The target was small ribosomal subunit protein uS8 from Anaeromyxobacter sp.

Target sequence: MSFTDPIGDMLTRIRNASSARHEKVLVPASRLKVRIAEVLREEGFIKDFVLHEDGVQGAITIVLKYSADREPAISDIKRVSKPGLRRYVATDSIPRVLNGMGVAILSTSKGVMVDREARKQKVGGELICTVW

Starting nanobody (VHH), numbered sequentially along the chain: QGQLVESGGGLVQPGGSLRLSCADAGSTSRSKLSAWYRQAPGKERELVARIKSDGYAYYADFVKGRFTISRDNAKSTLYLQMNSLKPEDTAMYYCARVPKRGSEALLYWGQGTRVTVSA

Co-folded model of the target and the binder:
């Protein structure tokens, strides 16, 4: 169920909105979701995001990114670690996504970061998702 | 089903410049992701730079502003402008592309072009 995996829900909303060529997608906010959006922006997969801190939970508006030919900047985004089956990797076991064309996003003791940064800082962690 | 063809390599002195090109001969499709990799003798192939179809580029740390990746979608050509070349940049340079249809998780590789930086 999507409420049992809020991160999976976020990624699914992004995937669906990107496939439909929507300009924006709204997701319920959380600190982890904000950090994931920051990484996606930094890596060029989304154009931007806006955090709306009104009410109880707040929301994130994610501004999707497309080429001049209206192709999404995100080709695929896949949840890896799930509440029912967590996936942790040591530094030497962090996967490469398409030989570095894509990224893996990890939650580590030093923060949420992409695979190359985790290798550089020599930390492992929970493998949240892959993006390319 | 085109082939990736790199060109523009050669022998250059330190501090010099080269511009690499990668043509997708026979292909009419645009790539979702394109990249330059390099491989020095005895080392693993490593990412130099990648560019998305929207023009957003990522560069490996060792590039440090010296290289620029770009693409001409009308010509289906990928470029790597390499400035301030160092002997450490000596390697075989390869272009790689991901086909436009996204269900395939395979990279298509060129045969490479050699860059030698020496006095």
């Amino acid at each position: 169920m999507s409420f049992t995996d809020p991160i999976g829900d976020m990624l699914t909303r992004i995937r669906n909105a990107s496939s439909a060529r929507h300009e924006k997608v709204l997701v319920p906010a959380s600190r982890l979701k904000v950090r994931i959006a920051e990484v996606l922006r930094e890596e060029g997969f989304i154009k931007d995001f806006v955090l709306h801190e009104d009410g109880v939970q707040g929301a994130i508006t994610i501004v999707l990114k497309y080429s001049a030919d209206r192709e999404p900047a995100i080709s695929d985004i896949k949840r890896v670690s799930k509440p029912g089956l967590r996936r942790y990797v040591a530094t030497d076991s962090i996967p490469r996504v398409l030989n570095g064309m894509g990224v893996a996003i990890l939650s580590t003791s030093k923060g949420v970061m992409v695979d190359r940064e985790a290798r550089k800082q020599k930390v492992g962690g929970e493998l949240i998702c892959t993006v390319w | 089903q085109g082939q990736l063809v790199e060109s523009g390599g050669g022998l250059v002195q330190p501090g010099g410049s080269l511009r690499l090109s990668c043509a997708d001969a026979g292909s009419t499709s645009r790539s979702k992701l394109s990249a330059w990799y390099r491989q020095a003798p005895g080392k693993e192939r490593e990412l130099v730079a990648r560019i998305k179809s929207d023009g957003y580029a990522y560069y490996a740390d060792f590039v440090k502003g010296r290289f620029t990746i770009s693409r001409d979608n009308a010509k289906s050509t990928l470029y790597l402008q390499m400035n301030s070349l160092k002997p450490e940049d000596t390697a075989m340079y390869y272009c790689a592309r991901v086909p436009k249809r996204g269900s395939e998780a395979l990279l298509y590789w060129g045969q490479g072009t050699r860059v030698t930086v020496s006095a």

All structures and effects on binding were predicted by computation, and none was measured.

The first candidate carried T28S, K32R and L33P in the binder's CDR1. Thr28 had no stable contact, Lys32 grazed target Ser75, and Leu33 lay against target Met101 and Trp132. The candidate ranked about level with the starting design, which remained the reference, meaning the best design so far. Arg32 formed a salt bridge with target Glu71 and a hydrogen bond to Ser75, while Pro33 gave up the leucine's packing. The polar gains may have offset the nonpolar loss.

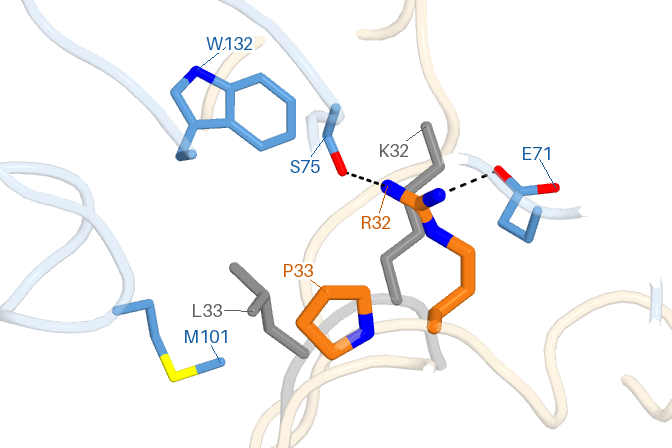
K32R and L33P are shown with old side chains in gray, new ones in orange, and target Glu71, Ser75, Met101 and Trp132 in blue. Only one of the repeated predictions is pictured each time, with dashes for its possible hydrogen bonds; only those that persist from model to model count as bonds in the text.

The swap K52L changed a CDR2 lysine that rested on Gly44 and Phe45 in a target loop. The predicted effect was strongly positive, and the candidate became the reference. Leu52 covered the same residues, and neighboring Ser53 gained hydrogen bonds to the target backbone at Glu71 and Pro72, although binder Arg50 lost its salt bridge with target Glu43. Leucine probably suited this nonpolar patch because it could pack there without the cost of partly burying a charge.

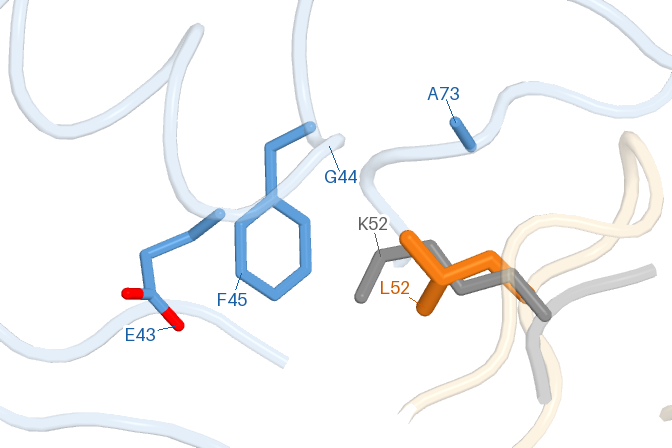
K52L is shown with target Glu43, Gly44, Phe45 and Ala73.

In CDR3, K100I replaced a lysine that only brushed target Trp132 in the reference. This swap was expected to hurt binding and was not kept. Ile100 settled against target Glu71, while binder Tyr37 lost a hydrogen bond to the backbone of target Leu98 and binder Leu52 lost contact with target Gly44. Those losses, or the placement of a nonpolar side chain beside a carboxylate in this pose, may have been responsible.

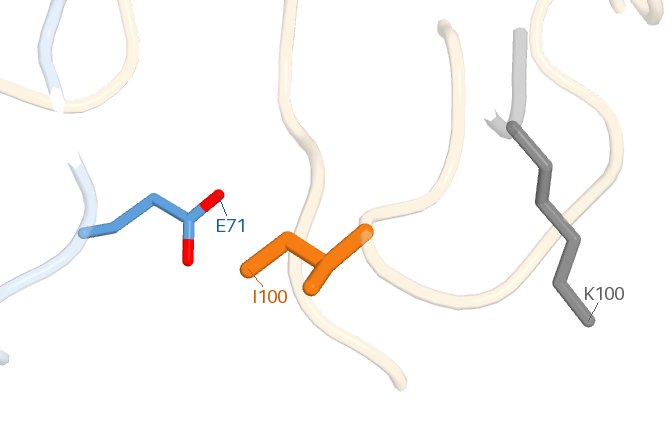
K100I is shown near target Glu71, with the old binder superimposed on the new pose.

The next swap, S53P, altered the CDR2 serine that touched target Glu71 and hydrogen-bonded to the backbone of Glu71, Pro72 and Ala73. The candidate ranked better and was adopted as the reference. Pro53 packed against the same stretch without those hydrogen bonds. Its ring may have fitted the surface or steadied CDR2 in this particular design.

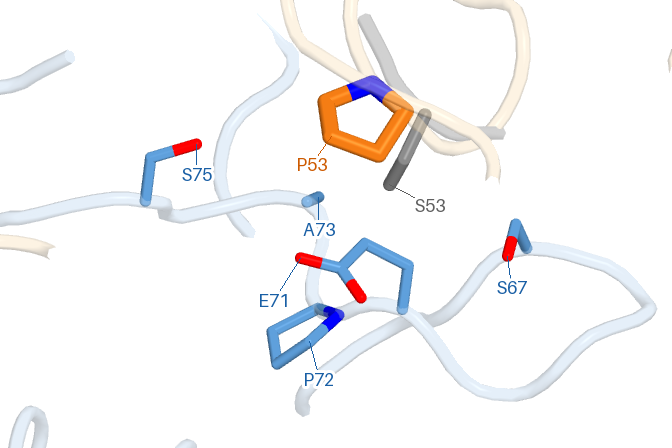
S53P is shown with target Ser67, Glu71, Pro72, Ala73 and Ser75.

S103G removed a CDR3 side chain that had marginal contact with target Trp132. The predicted effect was neutral, and the reference stood. Gly103 only skimmed target Lys78 and Trp132, suggesting that this position contributed little with either residue.

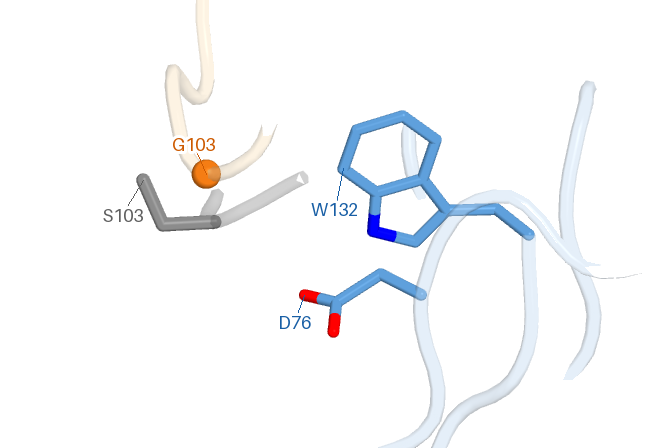
S103G is shown with target Asp76 and Trp132.

Another candidate combined L52R, K100I and L107V. In the reference, Leu52 covered target Gly44 and Phe45, Lys100 had no persistent contact, and Leu107 in CDR3 lay across target Leu98, Asn99 and Met101. The candidate was expected to be a much weaker binder and was discarded. Arg52 kept the contact with target Phe45 and hydrogen-bonded to the Glu43 backbone, but no longer covered Gly44. Ile100 reached target Ser75 and Trp132, and Val107 retained only Met101. A charge at the nonpolar patch and reduced packing at position 107 were both plausible costs, but their effects could not be separated.

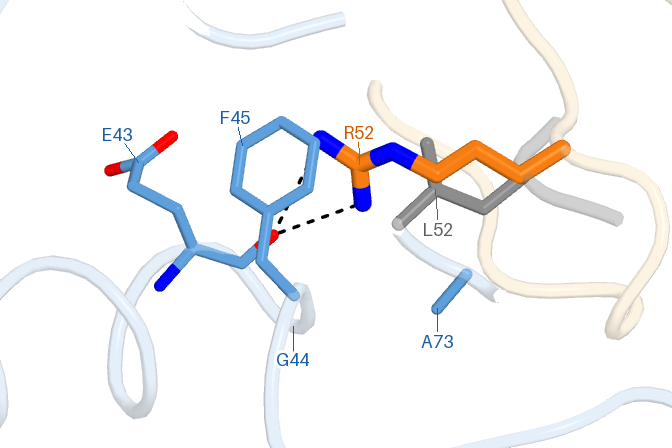
L52R is shown with target Glu43, Gly44, Phe45 and Ala73.

K100I and L107V were then combined with P99S, also in CDR3. Neither Pro99 nor Lys100 had a lasting contact, while Leu107 touched target Leu98, Asn99 and Met101. The candidate ranked slightly better, and all three swaps passed into the reference. Ser99 made no stable contact, Ile100 rested on target Trp132, and Val107 met Leu98 and Met101. Binder Val98 also gained packing against target Leu98 and Met101, as did binder Ala105 against target Trp132. CDR3 may have fitted this hydrophobic surface a little more closely, though no single swap could be credited. The contrast with the preceding candidate pointed to a cost from Arg52, a benefit from Ser99, or both.

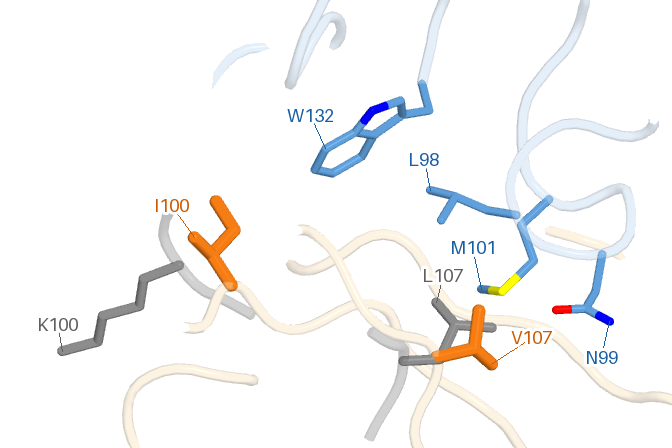
L107V and K100I are shown with target Leu98, Asn99, Met101 and Trp132.

The next candidate carried L52K, Y56N and V107L. Leu52 sat on target Gly44 and Phe45, and Val107 on target Leu98 and Met101. Tyr56 in CDR2 lay over target Glu43 and Gly44 and hydrogen-bonded to the Glu42 backbone. The predicted effect was negative, so the reference was retained. Lys52 touched target Phe45 and bonded to the Glu43 backbone, Asn56 scarcely reached the target, and Leu107 met target Asn99 and Met101. Thinner packing around target Gly44 may have contributed, but the decline could not be assigned to one swap.

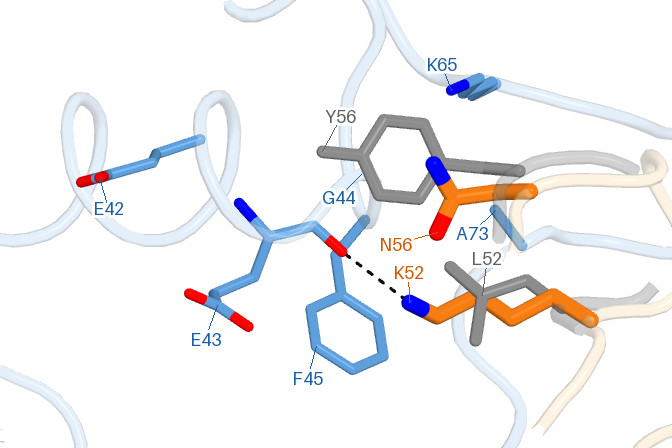
L52K and Y56N are shown with target Glu42, Glu43, Gly44, Phe45 and Lys65.

P53S returned serine to a position where the proline now rested only on target Ala73. The ranking was essentially unchanged, and Pro53 stayed. Ser53 made glancing contact with target Ser67, Glu71 and Pro72 and did not recover its earlier hydrogen bonds. Proline's advantage therefore seemed to depend on context, perhaps because its contact with target Glu71 had already been lost when CDR3 changed.

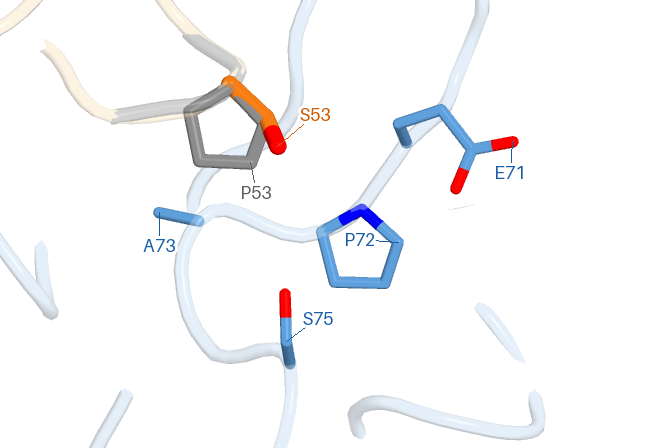
P53S is shown with target Glu71, Pro72, Ala73 and Ser75.

In CDR1, L33M exchanged the leucine lying against target Met101 and Trp132. The swap was expected neither to help nor to hurt and was not carried forward. Met33 packed against the same residues, consistent with one flexible hydrophobic side chain substituting for another of similar size.

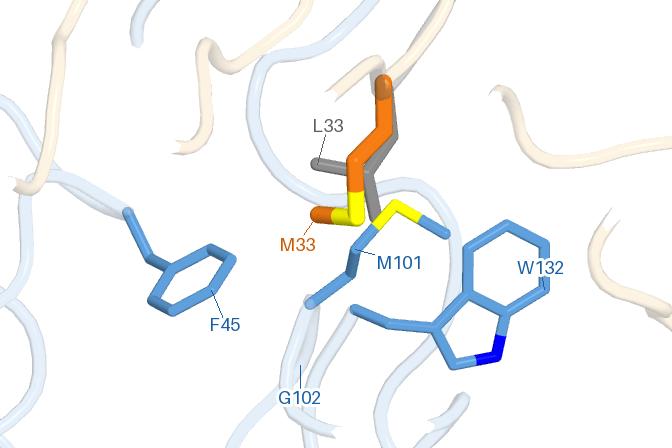
L33M is shown with target Phe45, Met101, Gly102 and Trp132.

L52S put a small polar residue in place of the leucine on target Gly44 and Phe45. The candidate was expected to be a weaker binder, and Leu52 was kept. Ser52 made no lasting contact, and binder Pro53 and Asp54 both lost their packing against target Ala73. Serine was probably too short to cover the patch, and this isolated swap supported a contribution from the leucine's packing itself.

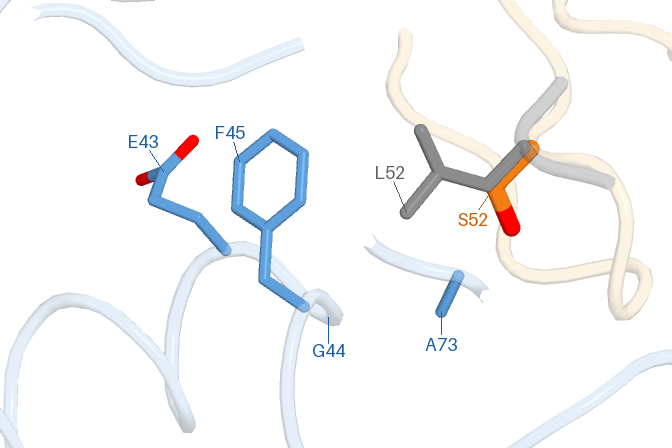
L52S is shown with target Glu43, Gly44, Phe45 and Ala73.

I100K restored lysine where the CDR3 isoleucine touched target Trp132. The candidate ranked alongside the reference and did not replace it. Lys100 still lay against Trp132, and it added a salt bridge with target Asp76 and a hydrogen bond to the Ser75 backbone. Its aliphatic stem may have stood in for isoleucine, with the new polar contacts roughly repaying the cost of shedding water. The earlier preference for lysine thus did not carry over to this background.

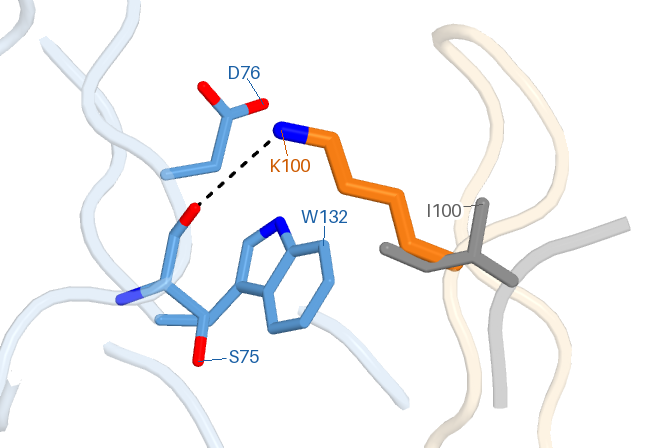
I100K is shown with target Ser75, Asp76 and Trp132.

The swap D54W replaced a CDR2 aspartate that formed a salt bridge with target Lys65 and packed against both Lys65 and Ala73. Little change in binding was predicted, and Asp54 remained. Trp54 spread over target Gly44, Lys65, Ser67 and Ala73 and hydrogen-bonded to the Gly44 backbone. The broader contact may have been canceled by loss of the salt bridge and of the hydrogen bond between binder Tyr58 and target Arg116.

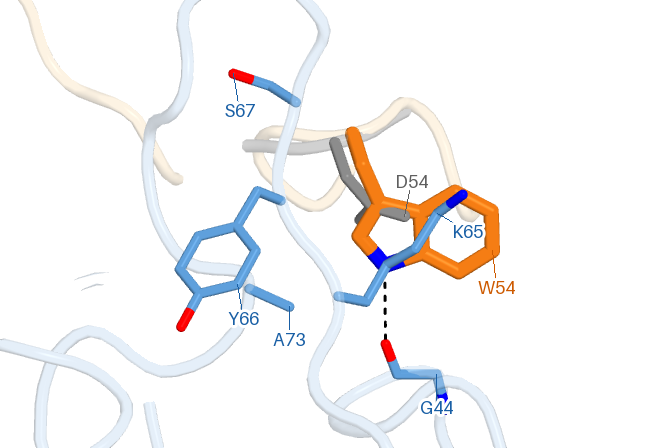
D54W is shown with target Gly44, Lys65, Tyr66, Ser67 and Ala73.

S29F, L33V and S34M were made together in CDR1. Ser29 had no stable contact, Leu33 lay on target Met101 and Trp132, and Ser34 grazed Met101. The predicted effect was neutral, leaving the reference in place. Phe29 found no partner, Val33 preserved the leucine's contacts, and Met34 remained marginal. Position 33 appeared to tolerate a smaller hydrophobic residue, at least in this combination, while the added bulk at positions 29 and 34 went largely unused.

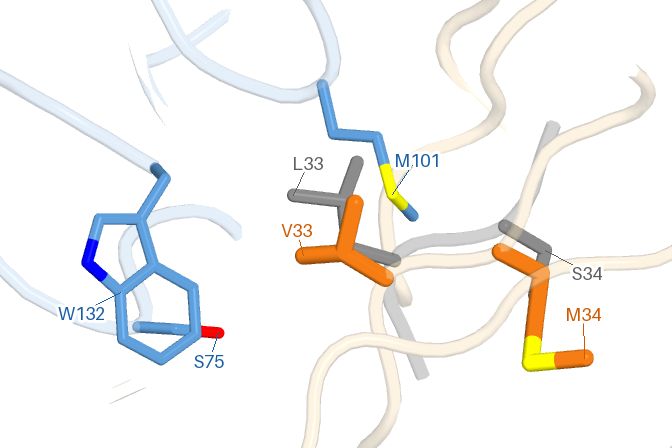
L33V and S34M are shown with target Ser75, Met101 and Trp132.

A CDR2 candidate combined L52R, P53S and Y56N. Leu52 covered target Gly44 and Phe45, Pro53 touched target Ala73, and Tyr56 lay on target Glu43 and Gly44 while bonding to the Glu42 backbone. It ranked about the same as the reference and was not adopted. Arg52 touched target Phe45 and bonded to the Glu43 backbone, whereas Ser53 and Asn56 made only faint contacts. New salt bridges from binder Lys32 and Arg50 to target Glu71 and Glu43, respectively, may have compensated. The contacts did not clearly explain the result, which showed that neither Arg52 nor Asn56 always lowered a design's rank.

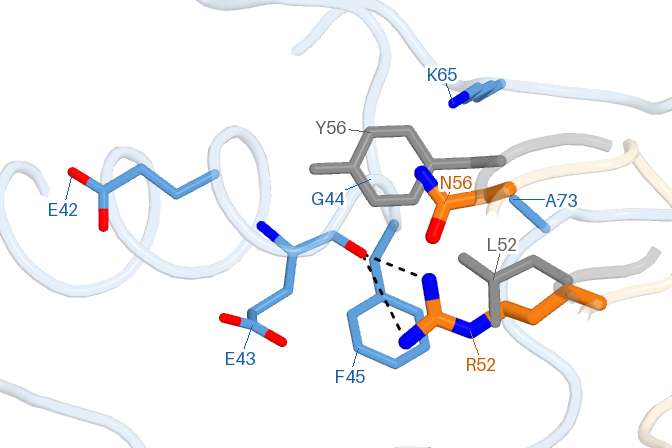
L52R and Y56N are shown with target Glu42, Glu43, Gly44, Phe45 and Lys65.

Y58E changed the CDR2 tyrosine that packed against and hydrogen-bonded to Arg116 in a target helix. The candidate was expected to bind about as well as the reference, which was kept. Glu58 formed a salt bridge with Arg116 but also sat near the negative charge of target Glu43. That repulsion and the loss of aromatic packing probably balanced the new attraction.

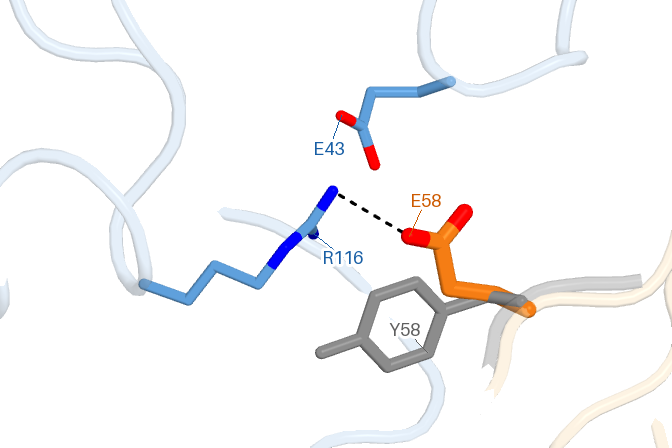
Y58E is shown with target Glu43 and Arg116.

The best design overall carried K52L, S53P, P99S, K100I and L107V. It ranked far better than the starting nanobody, and its interface was predicted with confidence.

Final sequence: QGQLVESGGGLVQPGGSLRLSCADAGSTSRSKLSAWYRQAPGKERELVARILPDGYAYYADFVKGRFTISRDNAKSTLYLQMNSLKPEDTAMYYCARVSIRGSEALVYWGQGTRVTVSA

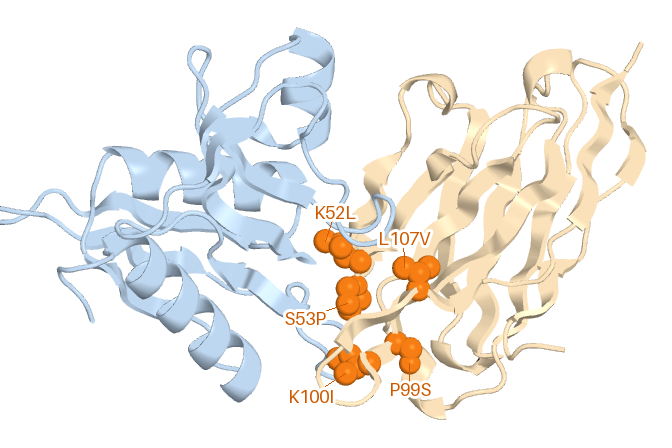
The whole final complex is shown with the target in pale blue, the binder in pale orange, and side chains that differ from the start as orange spheres.

Taken together, the predictions favored a binder that covered two nonpolar areas of uS8. At target Gly44 and Phe45, the clearest preference was for leucine at binder position 52. Proline at position 53 was expected to help in one background and was neutral in another. The second area, formed by target Leu98, Met101 and Trp132, was covered by small and medium hydrophobic binder residues: Leu33, Ala35, Val98, Ile100, Ala105 and Val107. Position 33 also accepted methionine or, in combination, valine, and lysine served at least as well as isoleucine at position 100 when compared alone.

Around these areas, binder Tyr37, Arg50 and Tyr56 hydrogen-bonded to the target backbone, Tyr58 met target Arg116, and the acidic Asp54 and Asp61 paired with target Lys65 and Lys120. Of these, positions 37, 50 and 61 were never varied, so their importance was untested. Extra bulk at position 54 and new salt bridges from positions 58 and 100 brought no predicted gain. The predictions mainly argued against serine or lysine at position 52, with arginine a context-dependent risk that appeared in one far worse candidate and one neutral one.